Reading a nanobody interface with a DUF86 protein

The target was a DUF86 domain-containing protein from Cyanobacteriota, or possibly one domain of it: MERDKQSILDIVDSIHLIFEYLQSTNWENFEQNTKDQDAVIRRLTIIGEATKRLSHEFRSRNPEIPWRKMAGLRDIIVHEYDDLKLDIIRQIIEVELPAVLQSLQPLLPPPPENQSND

The starting binder was a nanobody (VHH) of 117 residues: EVQLVESGGGLVQPGRSLTLSCAASGFTFFKYRMGWYRQAPGKQRELVAAILVTTAKYADSVKGRFTISRDNAKNSIYLQMNSLRPEDTALYYCAARTILGDEPAYWGQGTQVTVSS

The two are predicted to dock like this:
Amino acid sequence: MERDKQSILDIVDSIHLIFEYLQSTNWENFEQNTKDQDAVIRRLTIIGEATKRLSHEFRSRNPEIPWRKMAGLRDIIVHEYDDLKLDIIRQIIEVELPAVLQSLQPLLPPPPENQSND
Amino acid sequence: EVQLVESGGGLVQPGRSLTLSCAASGFTFFKYRMGWYRQAPGKQRELVAAILVTTAKYADSVKGRFTISRDNAKNSIYLQMNSLRPEDTALYYCAARTILGDEPAYWGQGTQVTVSS
Repeated sequence: MERDKQSILDIVDSIHLIFEYLQSTNWENFEQNTKDQDAVIRRLTIIGEATKRLSHEFRSRNPEIPWRKMAGLRDIIVHEYDDLKLDIIRQIIEVELPAVLQSLQPLLPPPPENQSND
Repeated sequence: EVQLVESGGGLVQPGRSLTLSCAASGFTFFKYRMGWYRQAPGKQRELVAAILVTTAKYADSVKGRFTISRDNAKNSIYLQMNSLRPEDTALYYCAARTILGDEPAYWGQGTQVTVSS
């Protein structure tokens, strides 16, 4: 139970960090910036590992969330050709991660009451 | 049909506060990076603040004075503007951009903010 909650927090925190990394960029700049690409890939790996740590029971209670896809995020990236890898990363960033984050919000305690200026 | 409707603009004295609101419809709101832009007469439109989910970014000129917030349940964003200065006078636009898009895909019509004694 607390292990599952911590794994969900790790997933959510990693998604937020990806979006923070991308605040000031666009696709053209992202394609040319291997530092940003590597940072995003690292966070996707953490998301996949945190997903694998979730209990079967927790995943069964939340079947609408694509746990199998999330657990395999690193494997998808590692097994793709370089010219296809960036397109897959873009799909994950723009489509998959926002949807996952929307689905995970009800499973978390309320956010802290501080406001970010960044 | 996509709509972004701004409200809350007006004439205020320097040092006072305003809250701008933007109500959105016609698209999948939570997938977009929402933002406030402004354009003063004779100047280029500039980003004031942007928010993706909970992560916010601000122009240097407004950091510490302005706060953007987002309510996905109401499909709305807000801009709290404190300690207003005459140089904040501008037409303020709500805009929606994909996370990695080059430019906003959708724009509102704008709401005028005038800061003058």

Residues are numbered sequentially along each chain, not by an antibody scheme. Binding was never measured; all structures and outcomes here were computed predictions.

The site was mostly helical and joined two stretches of the target, His16 to Phe30 and Arg90 to Gln102. At the start, the binder's CDR1 lay against target Pro98 and reached Gln23, CDR2 covered target Phe19 and Gln23, and CDR3 met target Ile93, Glu94 and the loop leading into Trp27. Each candidate was made from the best design so far, the incumbent, and compared with it. Mutated residues always belonged to the binder, and the partners they touched to the target.

The first candidate, with histidine in place of Lys57, looked like neither a better nor a worse predicted binder than the start. This CDR2 lysine had rested on Gln23 and hydrogen-bonded to Ser24. Histidine made no lasting contact, so those interactions appeared dispensable.

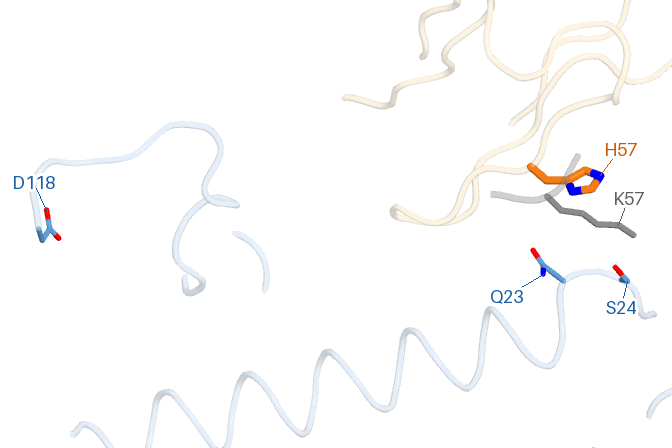
Histidine in place of Lys57 near target Gln23 and Ser24, with the old side chain gray, the new one orange and target residues blue. Here and below, any dashes link polar atoms that lie close in one sampled model; the text counts only contacts that most of the models share.

Lysine in place of Gly101 had a strongly unfavorable predicted effect on binding. The CDR3 glycine had only grazed Asn26 and Glu94, yet the variant could not be placed reliably. A residue with little contact may still matter for its small size or backbone freedom.

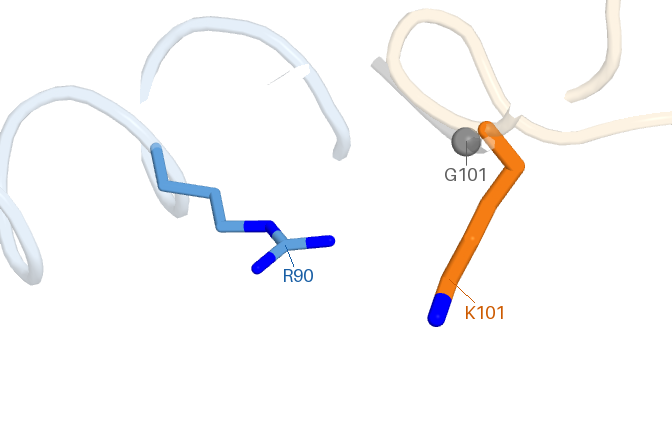
Lysine in place of Gly101, with target Arg90.

Histidine in place of Gly101 was computed to be far worse than the incumbent. Again no trustworthy pose emerged. Two quite different side chains had failed, suggesting that the loss of glycine itself was the problem.

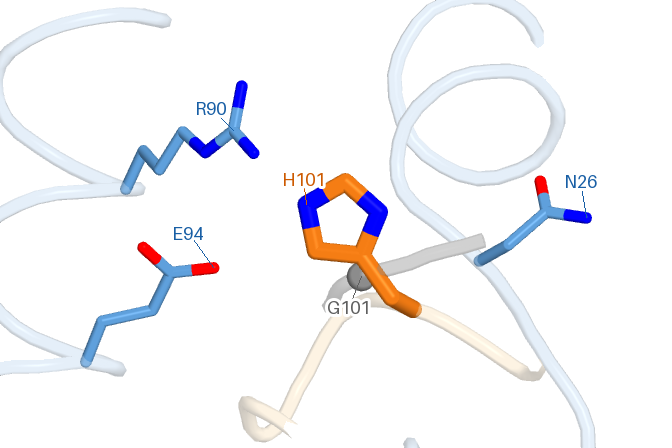
Histidine in place of Gly101, with target Asn26, Arg90 and Glu94.

With serine in place of Thr55, the modelled binder looked about as good as the incumbent. This CDR2 position exchanged packing against Gln23 for a hydrogen bond to it, apparently an even trade.

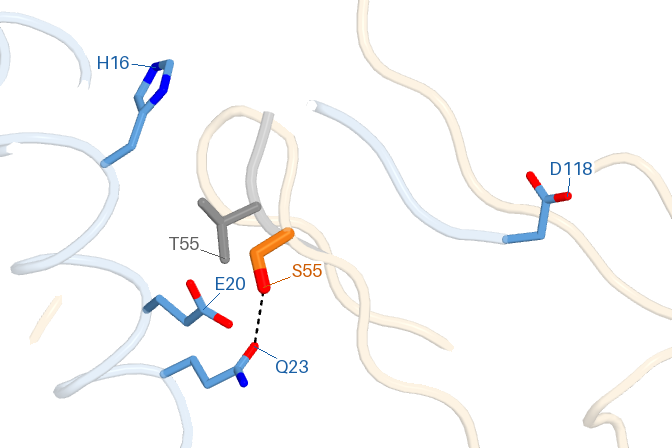
Serine in place of Thr55, with target His16, Glu20 and Gln23.

Aspartate in place of Leu52, together with phenylalanine in place of Asp102, was unfavorable for predicted binding. Leucine had lain against Phe19, and the CDR3 aspartate had hydrogen-bonded to Asn26. The variant's placement was uncertain. A charge beside an aromatic ring or the loss of a polar partner could each have been responsible.

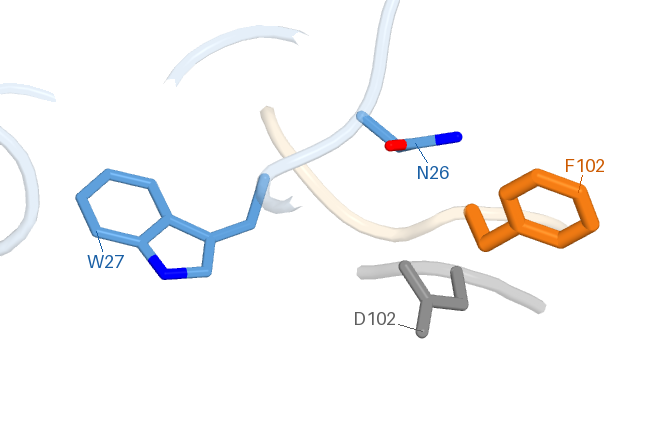
Phenylalanine in place of Asp102, with target Asn26 and Trp27.

Against the incumbent, serine in place of binder Phe30 was predicted to be worse. The CDR1 ring had covered Pro98, Ala99 and Gln102, and without it no dependable pose was found. Serine was probably too small and polar to cover that helical surface.

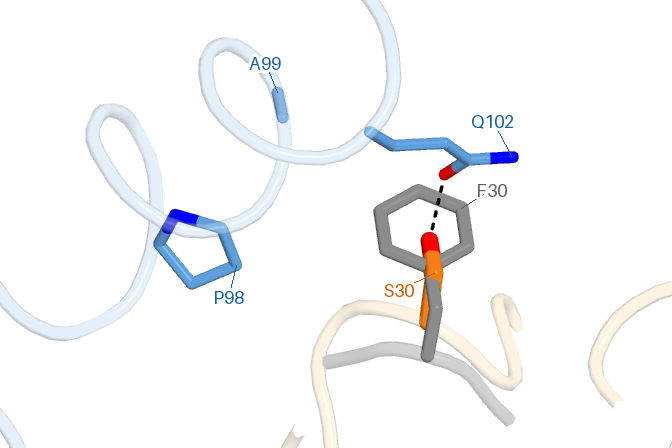
Serine in place of binder Phe30, with target Pro98, Ala99 and Gln102.

The candidate with asparagine in place of Arg33 and valine in place of Thr55 looked like a better predicted binder and became the incumbent. Arginine had touched Gln23 and bonded to its backbone; the shorter asparagine also hydrogen-bonded to that residue. Valine packed against Phe19 and Glu20, while its backbone bonded to Gln23. Replacing threonine's hydroxyl with a methyl plausibly suited the aromatic neighbor, but neither mutation was tested alone.

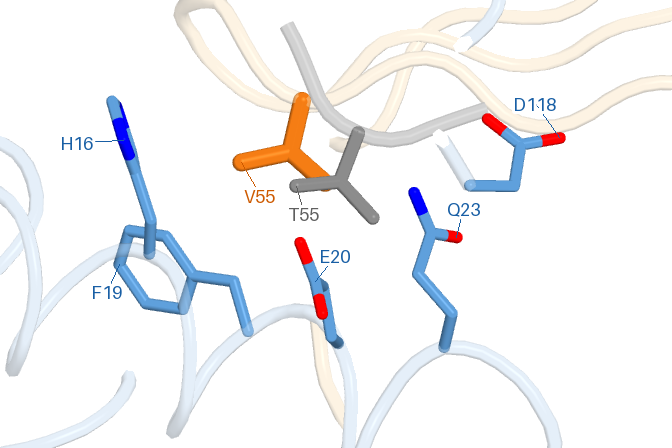
Valine in place of Thr55, with target His16, Phe19, Glu20 and Gln23.

Tyrosine in place of binder Phe30 was neutral for predicted binding. The new ring covered Pro98, Ala99 and Gln102 as the old one had. Elsewhere, binder Lys57 lost its hydrogen bond to Ser24 at no evident cost.

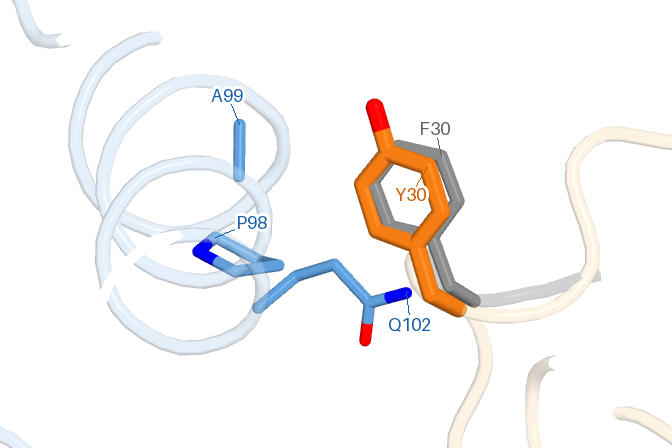
Tyrosine in place of binder Phe30, with target Pro98, Ala99 and Gln102.

Histidine in place of Ala50, paired with serine in place of Asp102, was computed as roughly equivalent to the incumbent. Alanine had scarcely reached Gln23, whereas histidine packed against it and formed a hydrogen bond. Serine gave up aspartate's contacts with Asn26, but replaced a like-charge approach to Glu28 with a hydrogen bond. The new bonds brought no net gain, and neither mutation was kept.

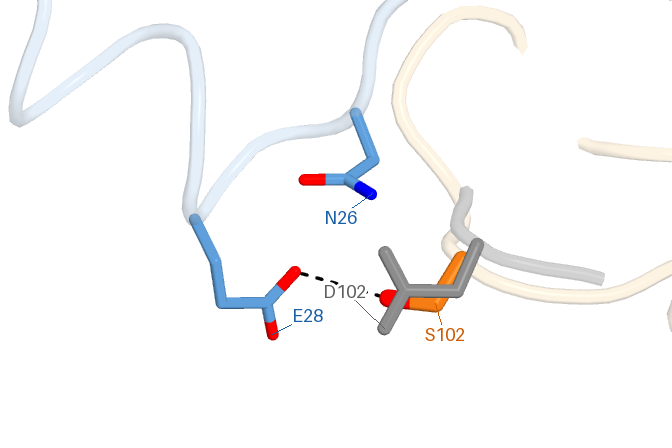
Serine in place of Asp102, with target Asn26 and Glu28.

With isoleucine in place of Leu52, the design looked like a better binder in the prediction and became the incumbent. Isoleucine retained Phe19 and also reached Gln23, although binder Asp102 stopped packing against Asn26. The two side chains are isomers, so the benefit probably came from shape, with branching nearer the backbone fitting this surface better.

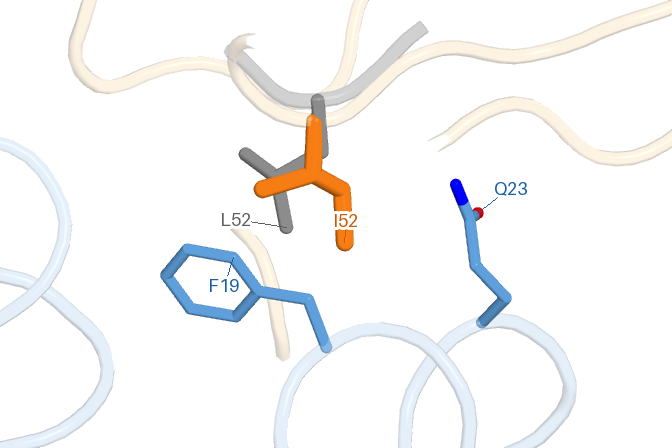
Isoleucine in place of Leu52, with target Phe19 and Gln23.

Arginine in place of Val55 was strongly unfavorable for modelled binding. Valine by then nestled against His16, Phe19 and Glu20, and the variant had no reliable pose. A long, charged side chain was probably hard to accommodate there.

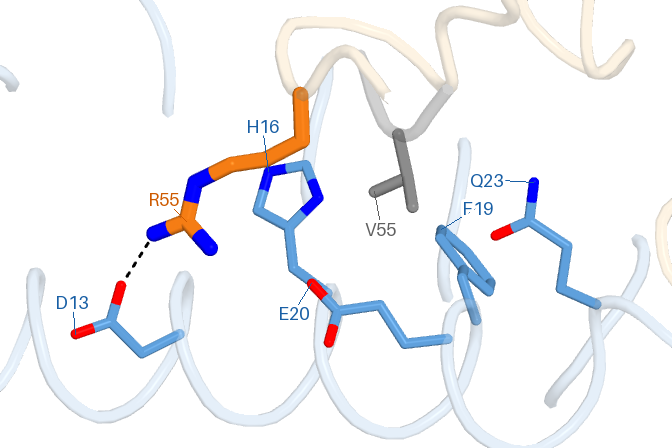
Arginine in place of Val55, with target His16, Phe19, Glu20 and Gln23.

Isoleucine in place of Lys31, combined with asparagine in place of Leu100, was predicted to be far worse than the incumbent. Lysine had only brushed the target. Leucine had packed against Asn26, Trp27 and Ile93, with its backbone bonded to Trp27 and Glu94. The variant could not be positioned with confidence. Losing leucine's nonpolar bulk seemed the likelier cause, though the pairing left that unproven.

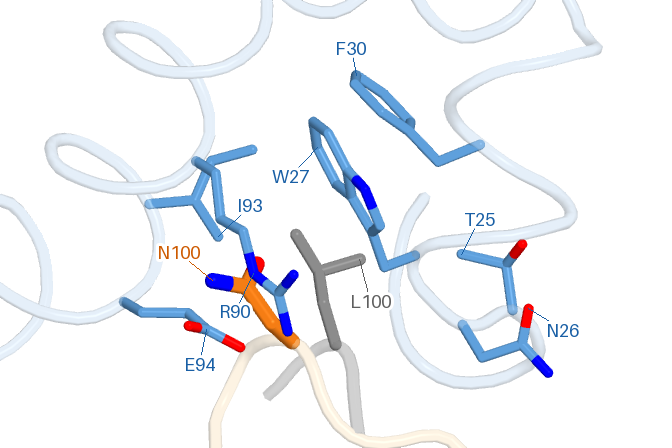
Asparagine in place of Leu100, laid onto the earlier pose, with target Asn26, Trp27, Ile93 and Glu94.

Tyrosine in place of binder Phe30, tried on the newer incumbent, looked neither better nor worse in predicted binding. It kept Pro98 and Ala99 but let go of Gln102. Either aromatic ring seemed adequate, and phenylalanine stayed.

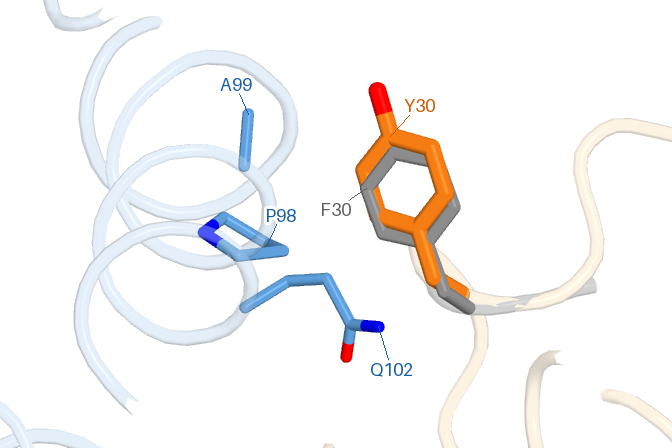
Tyrosine in place of binder Phe30, with target Pro98, Ala99 and Gln102.

The computed effect of glutamate in place of Thr98 was neutral. This CDR3 threonine had made only glancing contact with Glu94, and glutamate brought a like charge close to it. The contacts did not explain why that was tolerated.

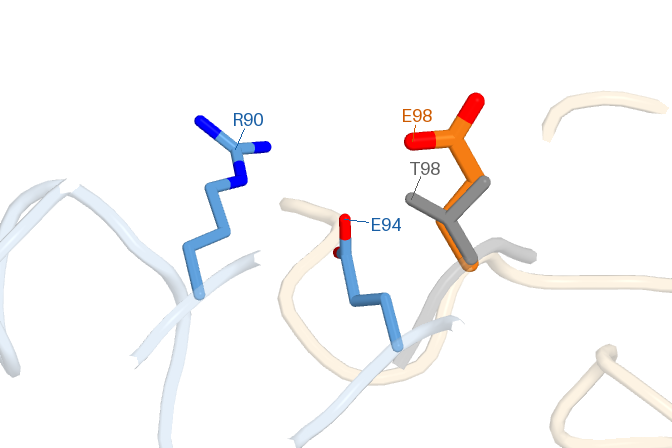
Glutamate in place of Thr98, with target Arg90 and Glu94.

Compared with the incumbent, asparagine in place of Lys31 plus serine in place of Val55 was predicted to be worse. Asparagine engaged the target more than lysine had, touching Pro98 and bonding to the Glu94 backbone. Serine kept His16 and Phe19 but lost Glu20 and the backbone bond to Gln23. Binder Thr54 switched its hydrogen bond from His16 to Gln105, and binder Asp102 regained packing against Asn26. The losses at position 55 may have outweighed the gains, but the mutations were not separated.

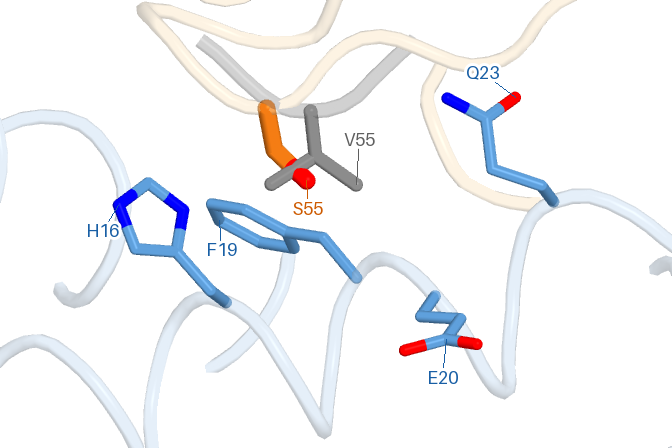
Serine in place of Val55, with target His16, Phe19, Glu20 and Gln23.

The candidate with glutamate in place of Asn33 and serine in place of Val55 looked like a far worse predicted binder. Position 33 lost its bond to Gln23 and found no stable partner. The nanobody took a different pose, with the serine meeting target Asp83, Leu84 and Asp87. Those new contacts probably reflected displacement from a better site.

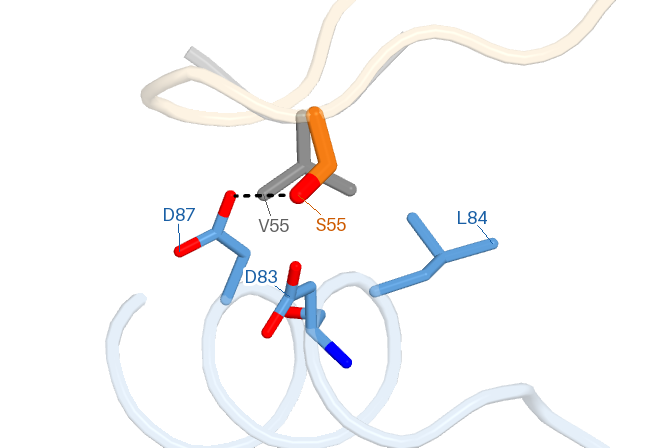
Serine in place of Val55, with the old binder laid onto the new pose beside target Asp83, Leu84 and Asp87.

Phenylalanine in place of Ile99 was strongly unfavorable for predicted binding. This CDR3 isoleucine had bridged both stretches of the site, touching Phe19, Leu22, Ile93, Glu94 and Pro98. No convincing pose remained. Both residues are hydrophobic, so the larger, flat ring probably did not fit.

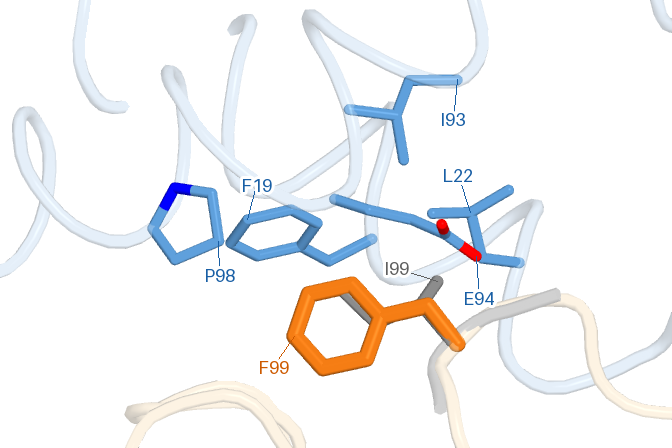
Phenylalanine in place of Ile99, with target Phe19, Leu22, Ile93, Glu94 and Pro98.

Methionine in place of Val53 was computed to be better than the incumbent and was carried forward. Valine had touched Pro98 and Leu101; methionine reached Phe19, Leu101 and Gln102. Its longer, flexible chain plausibly spanned the two helices more fully. Meanwhile binder Phe30 lost contact with Ala99, and binder Asp102 traded its bond to Asn26 for bonds to the backbone of Trp27 and Glu28.

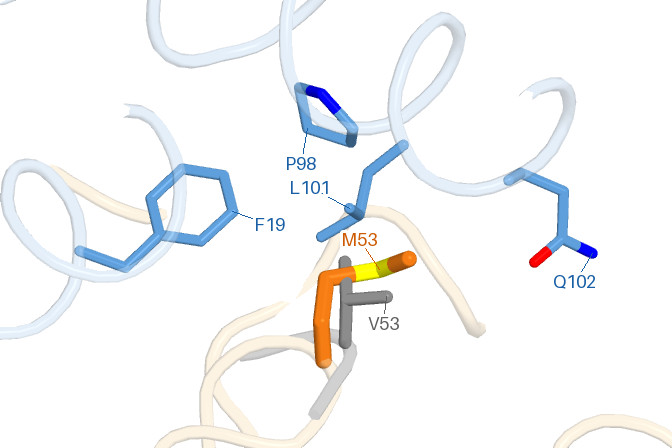
Methionine in place of Val53, with target Phe19, Pro98, Leu101 and Gln102.

With glutamate in place of Gly101, the modelled binder looked far worse than the incumbent. Glutamate formed a salt bridge with Arg90, which glycine had hardly touched, and binder Leu100 gained packing against Glu94. However, Leu100 lost target Phe30, binder Thr98 lost a hydrogen bond to Glu94, and binder Asp102 lost its bond to the Trp27 backbone. The salt bridge apparently could not repay the disturbance to CDR3.

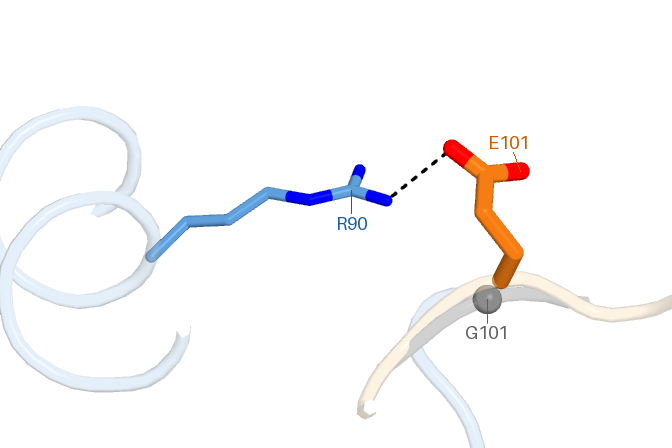
Glutamate in place of Gly101, with target Arg90.

The best design overall carried Asn33, Ile52, Met53 and Val55. It was predicted to be far better than the start, with moderate confidence in its interface. Its sequence was: EVQLVESGGGLVQPGRSLTLSCAASGFTFFKYNMGWYRQAPGKQRELVAAIIMTVAKYADSVKGRFTISRDNAKNSIYLQMNSLRPEDTALYYCAARTILGDEPAYWGQGTQVTVSS

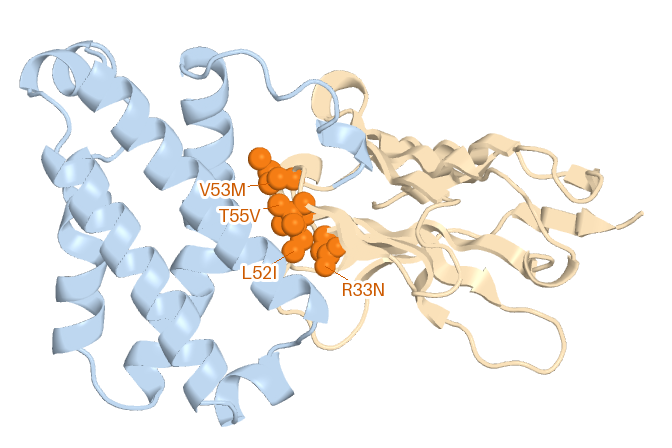
The whole final complex, with the target pale blue, the binder pale orange and side chains that differ from the start as orange spheres.

The predictions favored a binder that surrounded target Phe19 with nonpolar side chains of suitable shape: isoleucine at 52 and 99, flexible methionine at 53 and compact valine at 55. Around that core, the favored design had an aromatic ring at binder position 30 over target Pro98, asparagine at 33 bonding to target Gln23, and leucine at 100, packing against target Trp27 and Ile93 while its backbone bonded to Trp27 and Glu94. Binder positions 57 and 98 tolerated the replacements tried.

They disfavored every replacement tried for binder Gly101, as well as phenylalanine at 99, arginine at 55 and serine at 30. Acidic residues at 33 or 52 and asparagine at 100 were also suspect, though seen only in paired mutations. On this target, well-fitted nonpolar packing and an undisturbed CDR3 appeared to count for more in predicted binding than an added hydrogen bond or salt bridge.